Mutating a nanobody against Dopa 4,5-dioxygenase

The target is bacterial Dopa 4,5-dioxygenase.

Target sequence: MPHFPDYHAHVYFDPEEAEEAGALCKAMKDSLGIAMGRVHSRPVGPHPRGSCQMTIPADRIGEALEWMMLNRGRFTVFCHGNSGNDLADHTAHVMWLGPSEALDISQFLPR

Starting nanobody, numbered sequentially rather than by an antibody scheme: EVQLVESGGGLVQPGGSLRLSCAASGFISNILVMAWYRQAPGKGRELVAGIAVNGNTAYADSVKGRFTISRDNAKNTLYLQMNSLRPEDTAVYYCAAIALDVPDPRKDKDYWGQGTLVTVSS

Predicted structure:
Amino acid sequence: MPHFPDYHAHVYFDPEEAEEAGALCKAMKDSLGIAMGRVHSRPVGPHPRGSCQMTIPADRIGEALEWMMLNRGRFTVFCHGNSGNDLADHTAHVMWLGPSEALDISQFLPR
Amino acid sequence: EVQLVESGGGLVQPGGSLRLSCAASGFISNILVMAWYRQAPGKGRELVAGIAVNGNTAYADSVKGRFTISRDNAKNTLYLQMNSLRPEDTAVYYCAAIALDVPDPRKDKDYWGQGTLVTVSS
Repeated sequence: MPHFPDYHAHVYFDPEEAEEAGALCKAMKDSLGIAMGRVHSRPVGPHPRGSCQMTIPADRIGEALEWMMLNRGRFTVFCHGNSGNDLADHTAHVMWLGPSEALDISQFLPR
Repeated sequence: EVQLVESGGGLVQPGGSLRLSCAASGFISNILVMAWYRQAPGKGRELVAGIAVNGNTAYADSVKGRFTISRDNAKNTLYLQMNSLRPEDTAVYYCAAIALDVPDPRKDKDYWGQGTLVTVSS
């Protein structure tokens, strides 16, 4: 049984890059048939910049990673598994295509 | 059994500095984050700073630019460098380790130290 039923891939971009990053995510959606979230031009949640989320089923992760390696260009992509443990998924169950960036993990820490 | 032991607390004047240390007395598998929390008299416990396994850090707004969290992985020791201390930083500071719960990895298991008192007073 897979530990991660699916993955999120967050394409990070600066505000002036939002249209190009959205086009990249749309191309990924069209090529792989995976779900694309909203294009957020400002940081939301733990993300350090504007971002757009792709949701990748476990059986597509190999294809999605290859596609991103070939096509992401300059865009950093934060990819993580979804295990049901948000803290682990944003600290330990992570992959970075490109330079890693600091997430705001405070929302996942115990009080 | 794992124990976290804090040290480095004490009395210091406003504007001064202290360095807190936290040593683990055993092995904690699957650590996600190590963190400093604090609790002032009559207040709830609050996050001060955290450092994740991937090196990512988080800071409370009230301490940003004054406090620095760091970790020595070889010594399994967590540090908090506290500069420009203010009276409102007075609290008991607790070291915490947050790890995956091995029986149920969808949950966390938390380890807490006993605390070290920091008093900032003129």

All structures and binding outcomes here come from computed models of the complex, not from measurements.

1. The first round makes Asp108→Asn in the binder's CDR3, where the aspartate hydrogen-bonds to target Asn85. Is predicted binding lower or higher after this mutation? Higher, and the variant becomes the current lead. Asn108 keeps the hydrogen bond, while binder Ala58 loosens against target Ser106. A neutral amide, able to both donate and accept hydrogen bonds, may suit this spot better than a charged carboxylate.

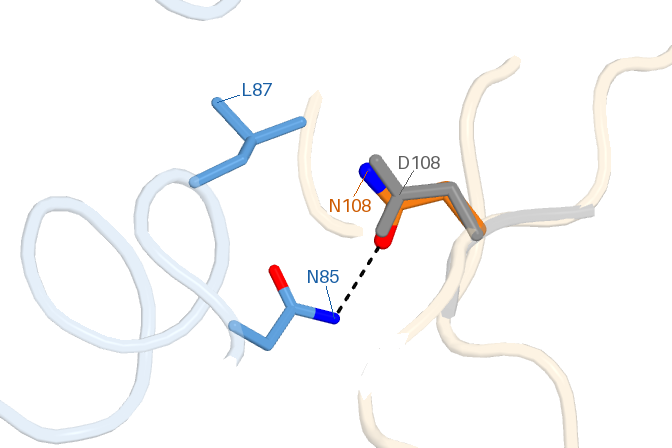
Asp108→Asn beside target Asn85 and Leu87, with the old side chain gray, the new one orange and the target's residues blue. Dashes in these pictures mark polar contacts in a single prediction; only those that persist from model to model count as bonds in the text.

2. Val53→Trp replaces a CDR2 valine that rests against target Thr91 and Ala92. Is this variant predicted to be a better binder than the current lead? No, it is predicted to be worse. The tryptophan only grazes Thr91, and neighboring binder Asn54 loses its own contact with that threonine. The indole ring is probably too bulky to settle against this helical stretch.

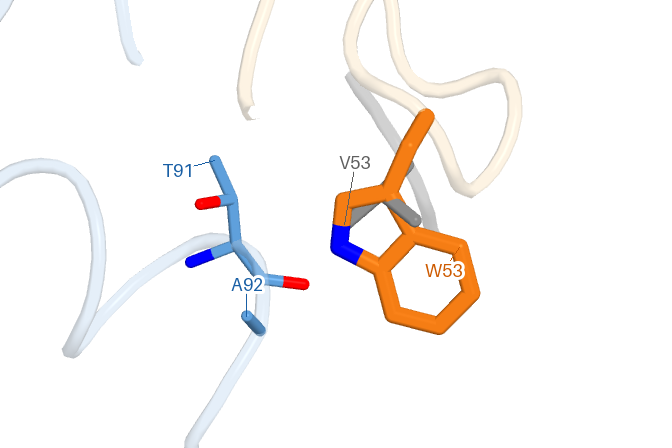
Val53→Trp with target Thr91 and Ala92.

3. Val53→Leu comes paired with Pro105→Ile in CDR3. The valine contacts target Thr91 and Ala92, and the proline's backbone hydrogen-bonds to target Asn85. Can this pair be ordered without expecting a loss of binding? Yes, predicted binding holds about steady, though the current lead stays. Leu53 meets the valine's partners only lightly, while Ile105 keeps the backbone bond and adds contacts with target His3 and Ser83. A loss and a gain may cancel, but neither mutation is tested alone.

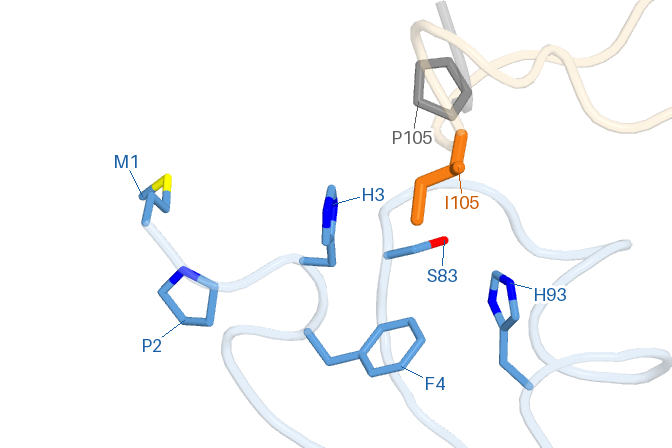
Pro105→Ile with nearby target residues, including His3, Ser83 and His93.

4. Ala52→Ser changes a CDR2 residue lying against target Thr91, and Leu100→Gln changes a CDR3 residue that just brushes target Asn85 and Ala88. Is the pair bad news for binding? No, the prediction is neutral, and neither mutation is carried forward. Ser52 still meets Thr91, and Gln100 skims the same two residues plus target His93. The added polarity seems tolerable because serine stays small and position 100 is only loosely engaged.

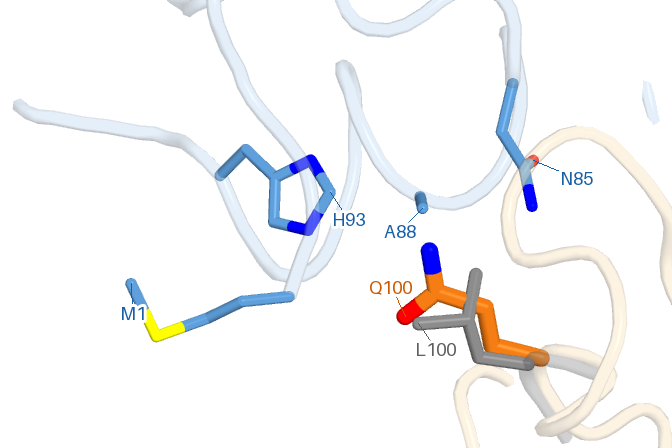
Leu100→Gln with target Met1, Asn85, Ala88 and His93.

5. Leu32→Arg alters a CDR1 leucine that nestles against target Leu87 and Ala88. Does modelled binding go down or up? Down by a wide margin, so the leucine stays. The arginine cannot be placed reliably, which leaves its contacts unknown. A long, charged side chain is plausibly a poor match for a patch made of leucine and alanine.

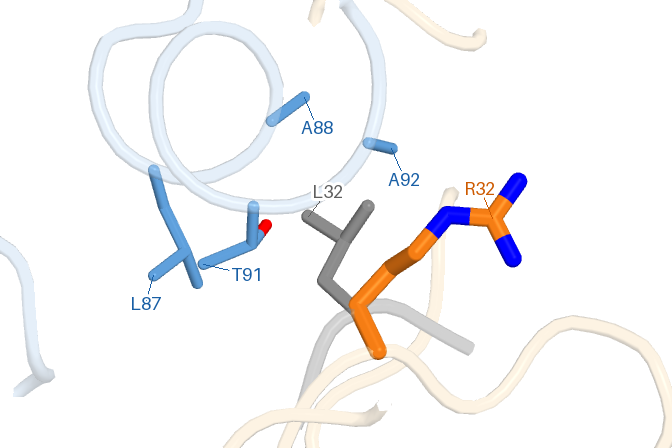
Leu32→Arg with target Leu87, Ala88, Thr91 and Ala92.

6. This round combines Ile28→Thr in CDR1 with Lys107→Phe in CDR3. The isoleucine has no consistent contact with the target, and the lysine's backbone hydrogen-bonds to target Asn85. Is the double variant predicted to be the better binder? Yes, and both mutations enter the current lead. Thr28 likewise finds no steady partner, Phe107 only brushes Asn85, and binder Arg106 eases away from target Gly84. These contacts do not explain the gain, and neither mutation can take the credit alone.

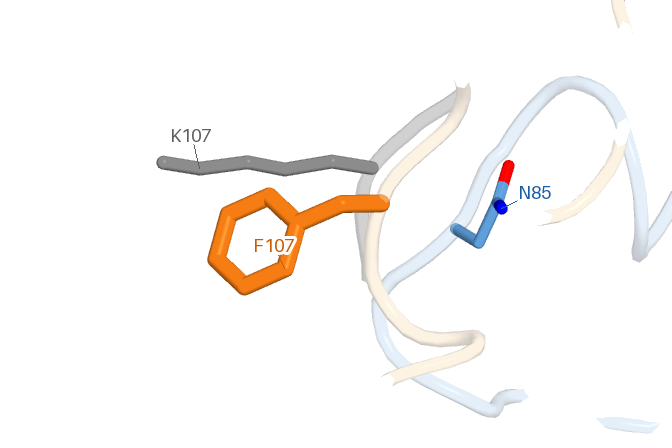
Lys107→Phe beside target Asn85.

7. Asn108→Val replaces the binder amide that hydrogen-bonds to target Asn85. Can it be ordered without worrying about binding? No, predicted binding drops sharply, and Asn108 is retained. Valine touches Asn85, but its side chain cannot form the hydrogen bond. Binder Arg106 gains contact with target Ser83, yet binder Leu32, Ala52 and Val53 lose target Leu87, Thr91 and Ala92, respectively. The polar link may therefore help seat the other loops too.

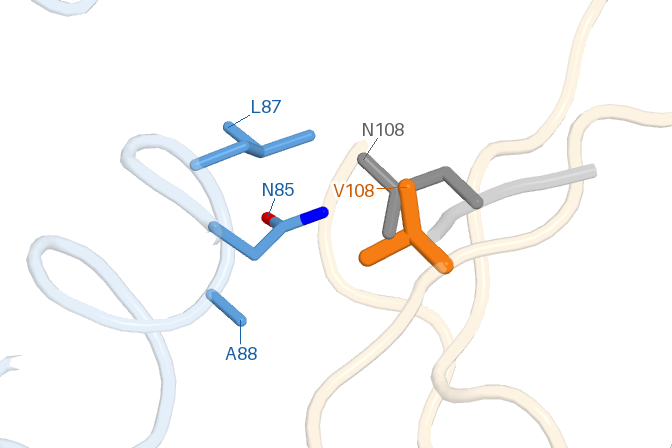
Asn108→Val with target Asn85, Leu87 and Ala88.

8. Leu32→Tyr puts an aromatic ring where the binder's leucine meets target Leu87 and Ala88. Is that bad news for binding? Yes, predicted binding suffers, and the current lead stands. Tyr32 keeps both partners and reaches target Ala92, and binder Arg106 picks up target Ser83. However, binder Val33 loses target Leu109 and binder Val53 loses target Thr91. The larger ring appears to make room for itself at its neighbors' expense.

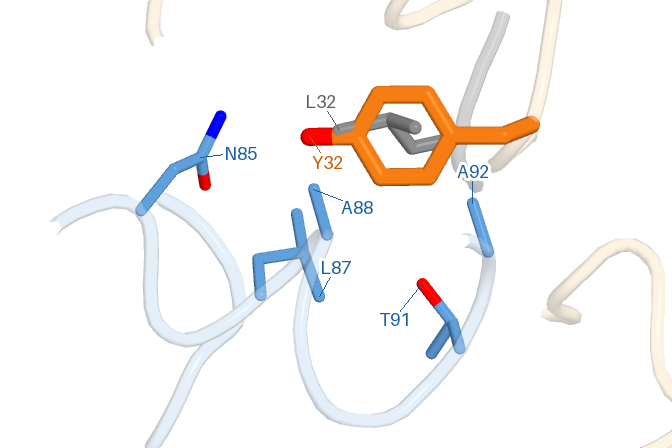
Leu32→Tyr with target Asn85, Leu87, Ala88, Thr91 and Ala92.

9. Arg106→Asn shortens a CDR3 residue in light contact with target Ser83, Gly84 and Asn85. Is computed binding lower or higher afterward? Lower, so the arginine remains. Asn106 skims the same three loop residues, and the contacts offer no clear reason for the decline.

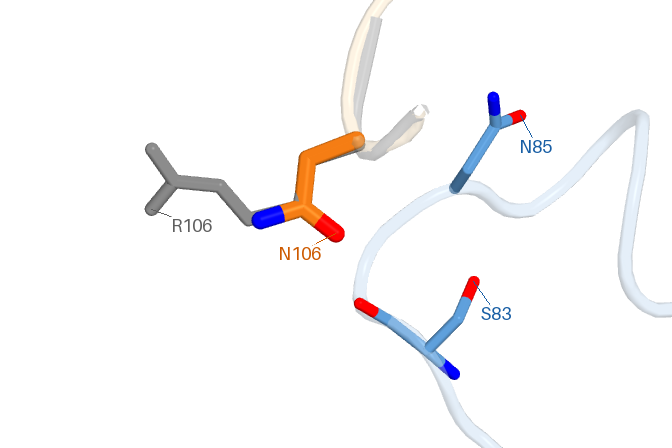
Arg106→Asn with target Ser83 and Asn85.

10. Asn108→Leu swaps the binder's hydrogen-bonding partner for target Asn85 for a nonpolar side chain of similar size. Is this variant predicted to bind better? No, far worse, and it is set aside. Leu108 lies against target Asn85 and Leu87 without the hydrogen bond. Binder Val53 also loses target Ala92, and binder Asn56 loses its bond to the backbone of target Leu103. As with valine, nonpolar contact seems unable to stand in for the amide.

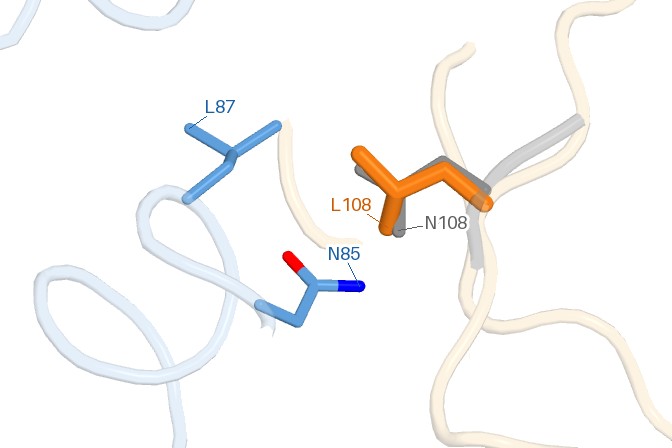
Asn108→Leu with target Asn85 and Leu87.

11. Leu32→Ser puts a small polar residue in place of the binder leucine that covers target Leu87 and Ala88. Can it be ordered with no fear of weaker binding? No, a large drop is predicted, and the current lead is unchanged. Serine loses Leu87 and makes only glancing contact with target Ala88, Thr91 and Ala92. Together with the arginine and tyrosine results, this suggests that the site needs a nonpolar side chain of about leucine's size.

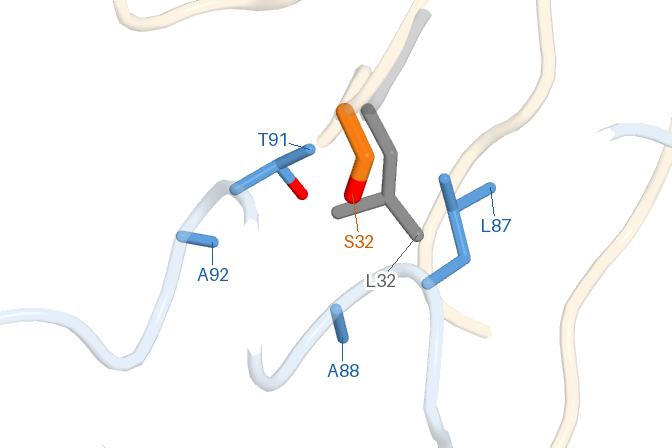
Leu32→Ser with target Leu87, Ala88, Thr91 and Ala92.

12. Val53→Phe and Arg106→Thr are made together in the binder. The valine sits against target Thr91 and Ala92, while the arginine grazes target Ser83, Gly84 and Asn85. Does this pair spell trouble for binding? Yes, modelled binding weakens, and the pair is dropped. Phe53 keeps both partners and Thr106 settles on Ser83, but binder Ala52 loses Thr91 and binder Asn56 loses its bond to the backbone of target Leu103. The ring may be displacing CDR2, although this round alone cannot separate the two mutations.

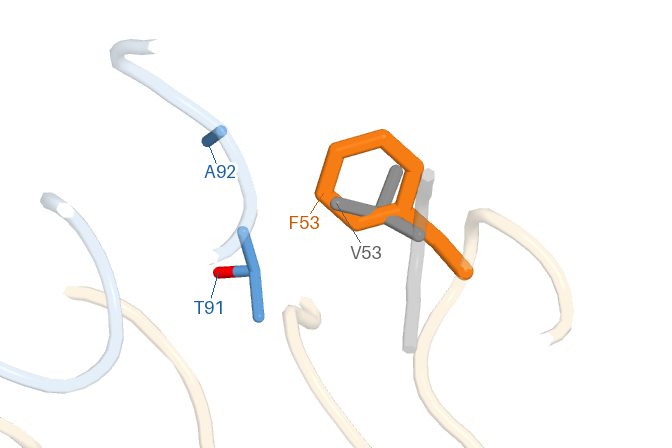
Val53→Phe with target Thr91 and Ala92.

13. Arg106→Thr is now made by itself, at the binder position that skims target Ser83, Gly84 and Asn85. Is predicted binding lower or higher? Neither, it is essentially the same, and the current lead keeps its arginine. Threonine makes the same light contacts, so a positive charge seems unnecessary here. The result also points to Phe53, alone or in combination, as the likely cause of the loss in round 12.

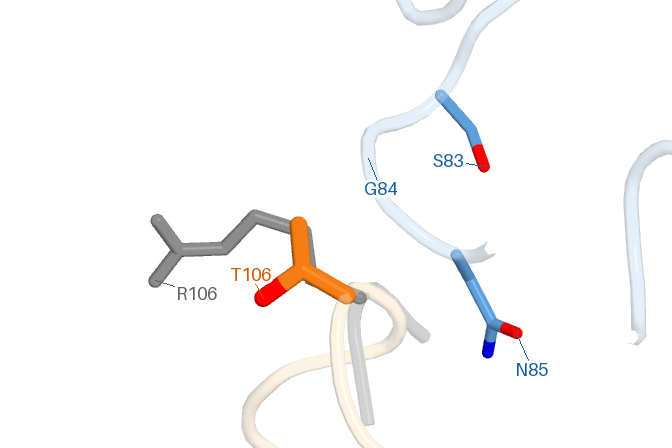
Arg106→Thr with target Ser83, Gly84 and Asn85.

14. Asn108→Asp restores the starting residue where the binder's asparagine hydrogen-bonds to target Asn85. Is this variant predicted to beat the current lead? No, it is predicted to bind far worse, so Asn108 stays. Aspartate still bonds to Asn85, but two other hydrogen bonds disappear: from the backbone of binder Pro105 to Asn85, and from binder Asn56 to the backbone of target Leu103. As round 1 suggests, a hydrogen bond alone seems insufficient, perhaps because a negative charge is costly to bury here.

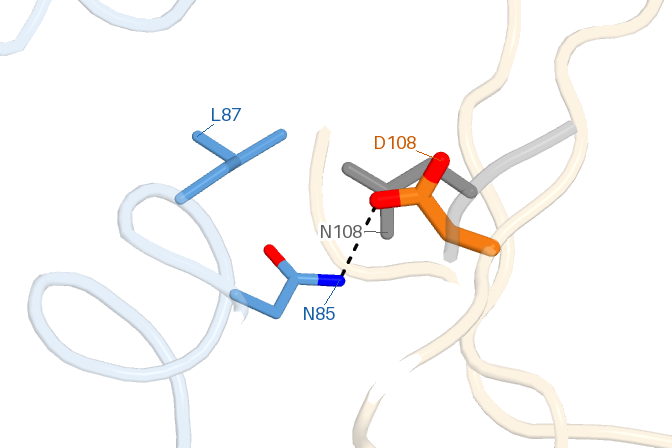
Asn108→Asp with target Asn85 and Leu87.

15. Asn54→Arg lengthens a CDR2 residue that leans on target Thr91. Can it be ordered without putting binding at risk? No, binding is expected to fall, and the mutation is not kept. Arg54 hardly reaches Thr91. Binder Tyr37 gains contact with target Arg111, but binder Val53 loses target Thr91 and Ala92, and binder Asn56 loses target Ala102. The long, charged side chain probably lifts CDR2 away from the surface.

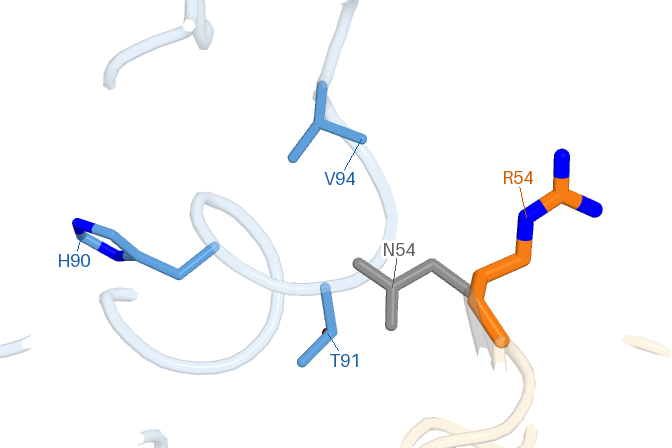
Asn54→Arg with target His90, Thr91 and Val94.

16. Ala58→Ile enlarges a CDR2 residue in faint contact with target Ile105 and Ser106. Is it bad news for binding? No, it is good news: predicted binding rises, and the variant becomes the current lead. Ile58 fits against both residues, and Trp112 in the binder's framework gains contact with target Pro110. The branched nonpolar side chain likely fills space that alanine leaves open.

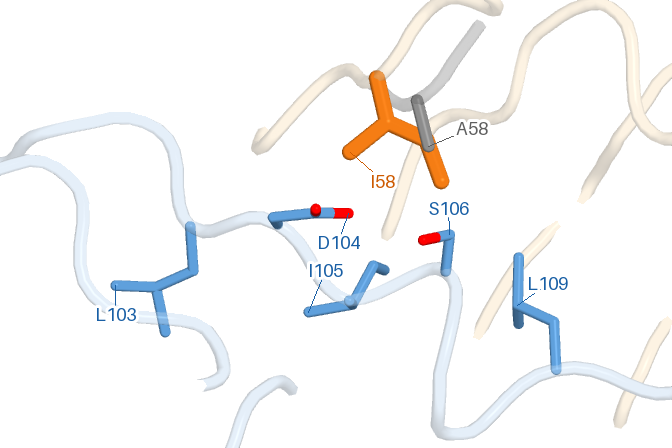
Ala58→Ile with target Leu103, Asp104, Ile105, Ser106 and Leu109.

The best design overall carries Ile28→Thr, Ala58→Ile, Lys107→Phe and Asp108→Asn. It is predicted to bind far better than the starting nanobody, and its interface is modelled with confidence.

Final sequence: EVQLVESGGGLVQPGGSLRLSCAASGFTSNILVMAWYRQAPGKGRELVAGIAVNGNTIYADSVKGRFTISRDNAKNTLYLQMNSLRPEDTAVYYCAAIALDVPDPRFNKDYWGQGTLVTVSS

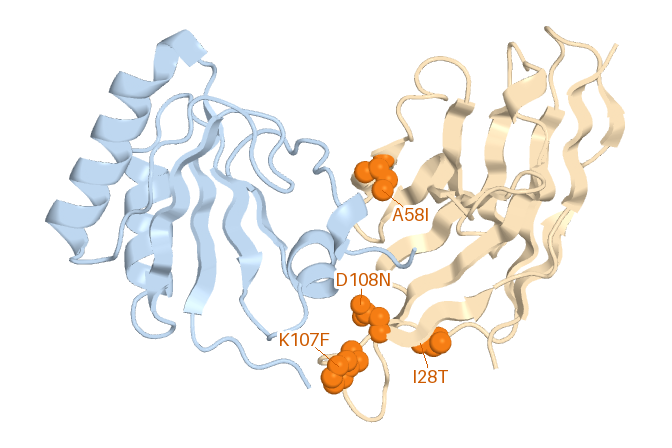
The whole final complex, with the target pale blue, the binder pale orange and the side chains that differ from the start as orange spheres.

Against this target, the predictions favor a neutral amide at binder position 108 to hydrogen-bond with target Asn85, a leucine at 32 to cover target Leu87 and Ala88, and an isoleucine at 58 to reach target Ile105 and Ser106. They also favor compact residues at binder positions 52 to 54, beside target Thr91 and Ala92. Binder Thr28 and Phe107 are favored as a pair, for reasons that remain unclear.

Several binder residues that are never mutated here complete the modelled interface. Val33, Leu47 and Ile98 together supply nonpolar contact with target Leu87, Leu109 and Pro110, while Tyr37, Arg45 and Asn56 hydrogen-bond to the target backbone at Pro110, Arg111 and Leu103, respectively.

Binder positions 100, 105 and 106 appear to tolerate some change, although asparagine at 106 is disfavored. The predictions argue against aromatic rings at 32 and 53 and arginine at 54, and most strongly against arginine or serine at 32 and aspartate, valine or leucine at 108.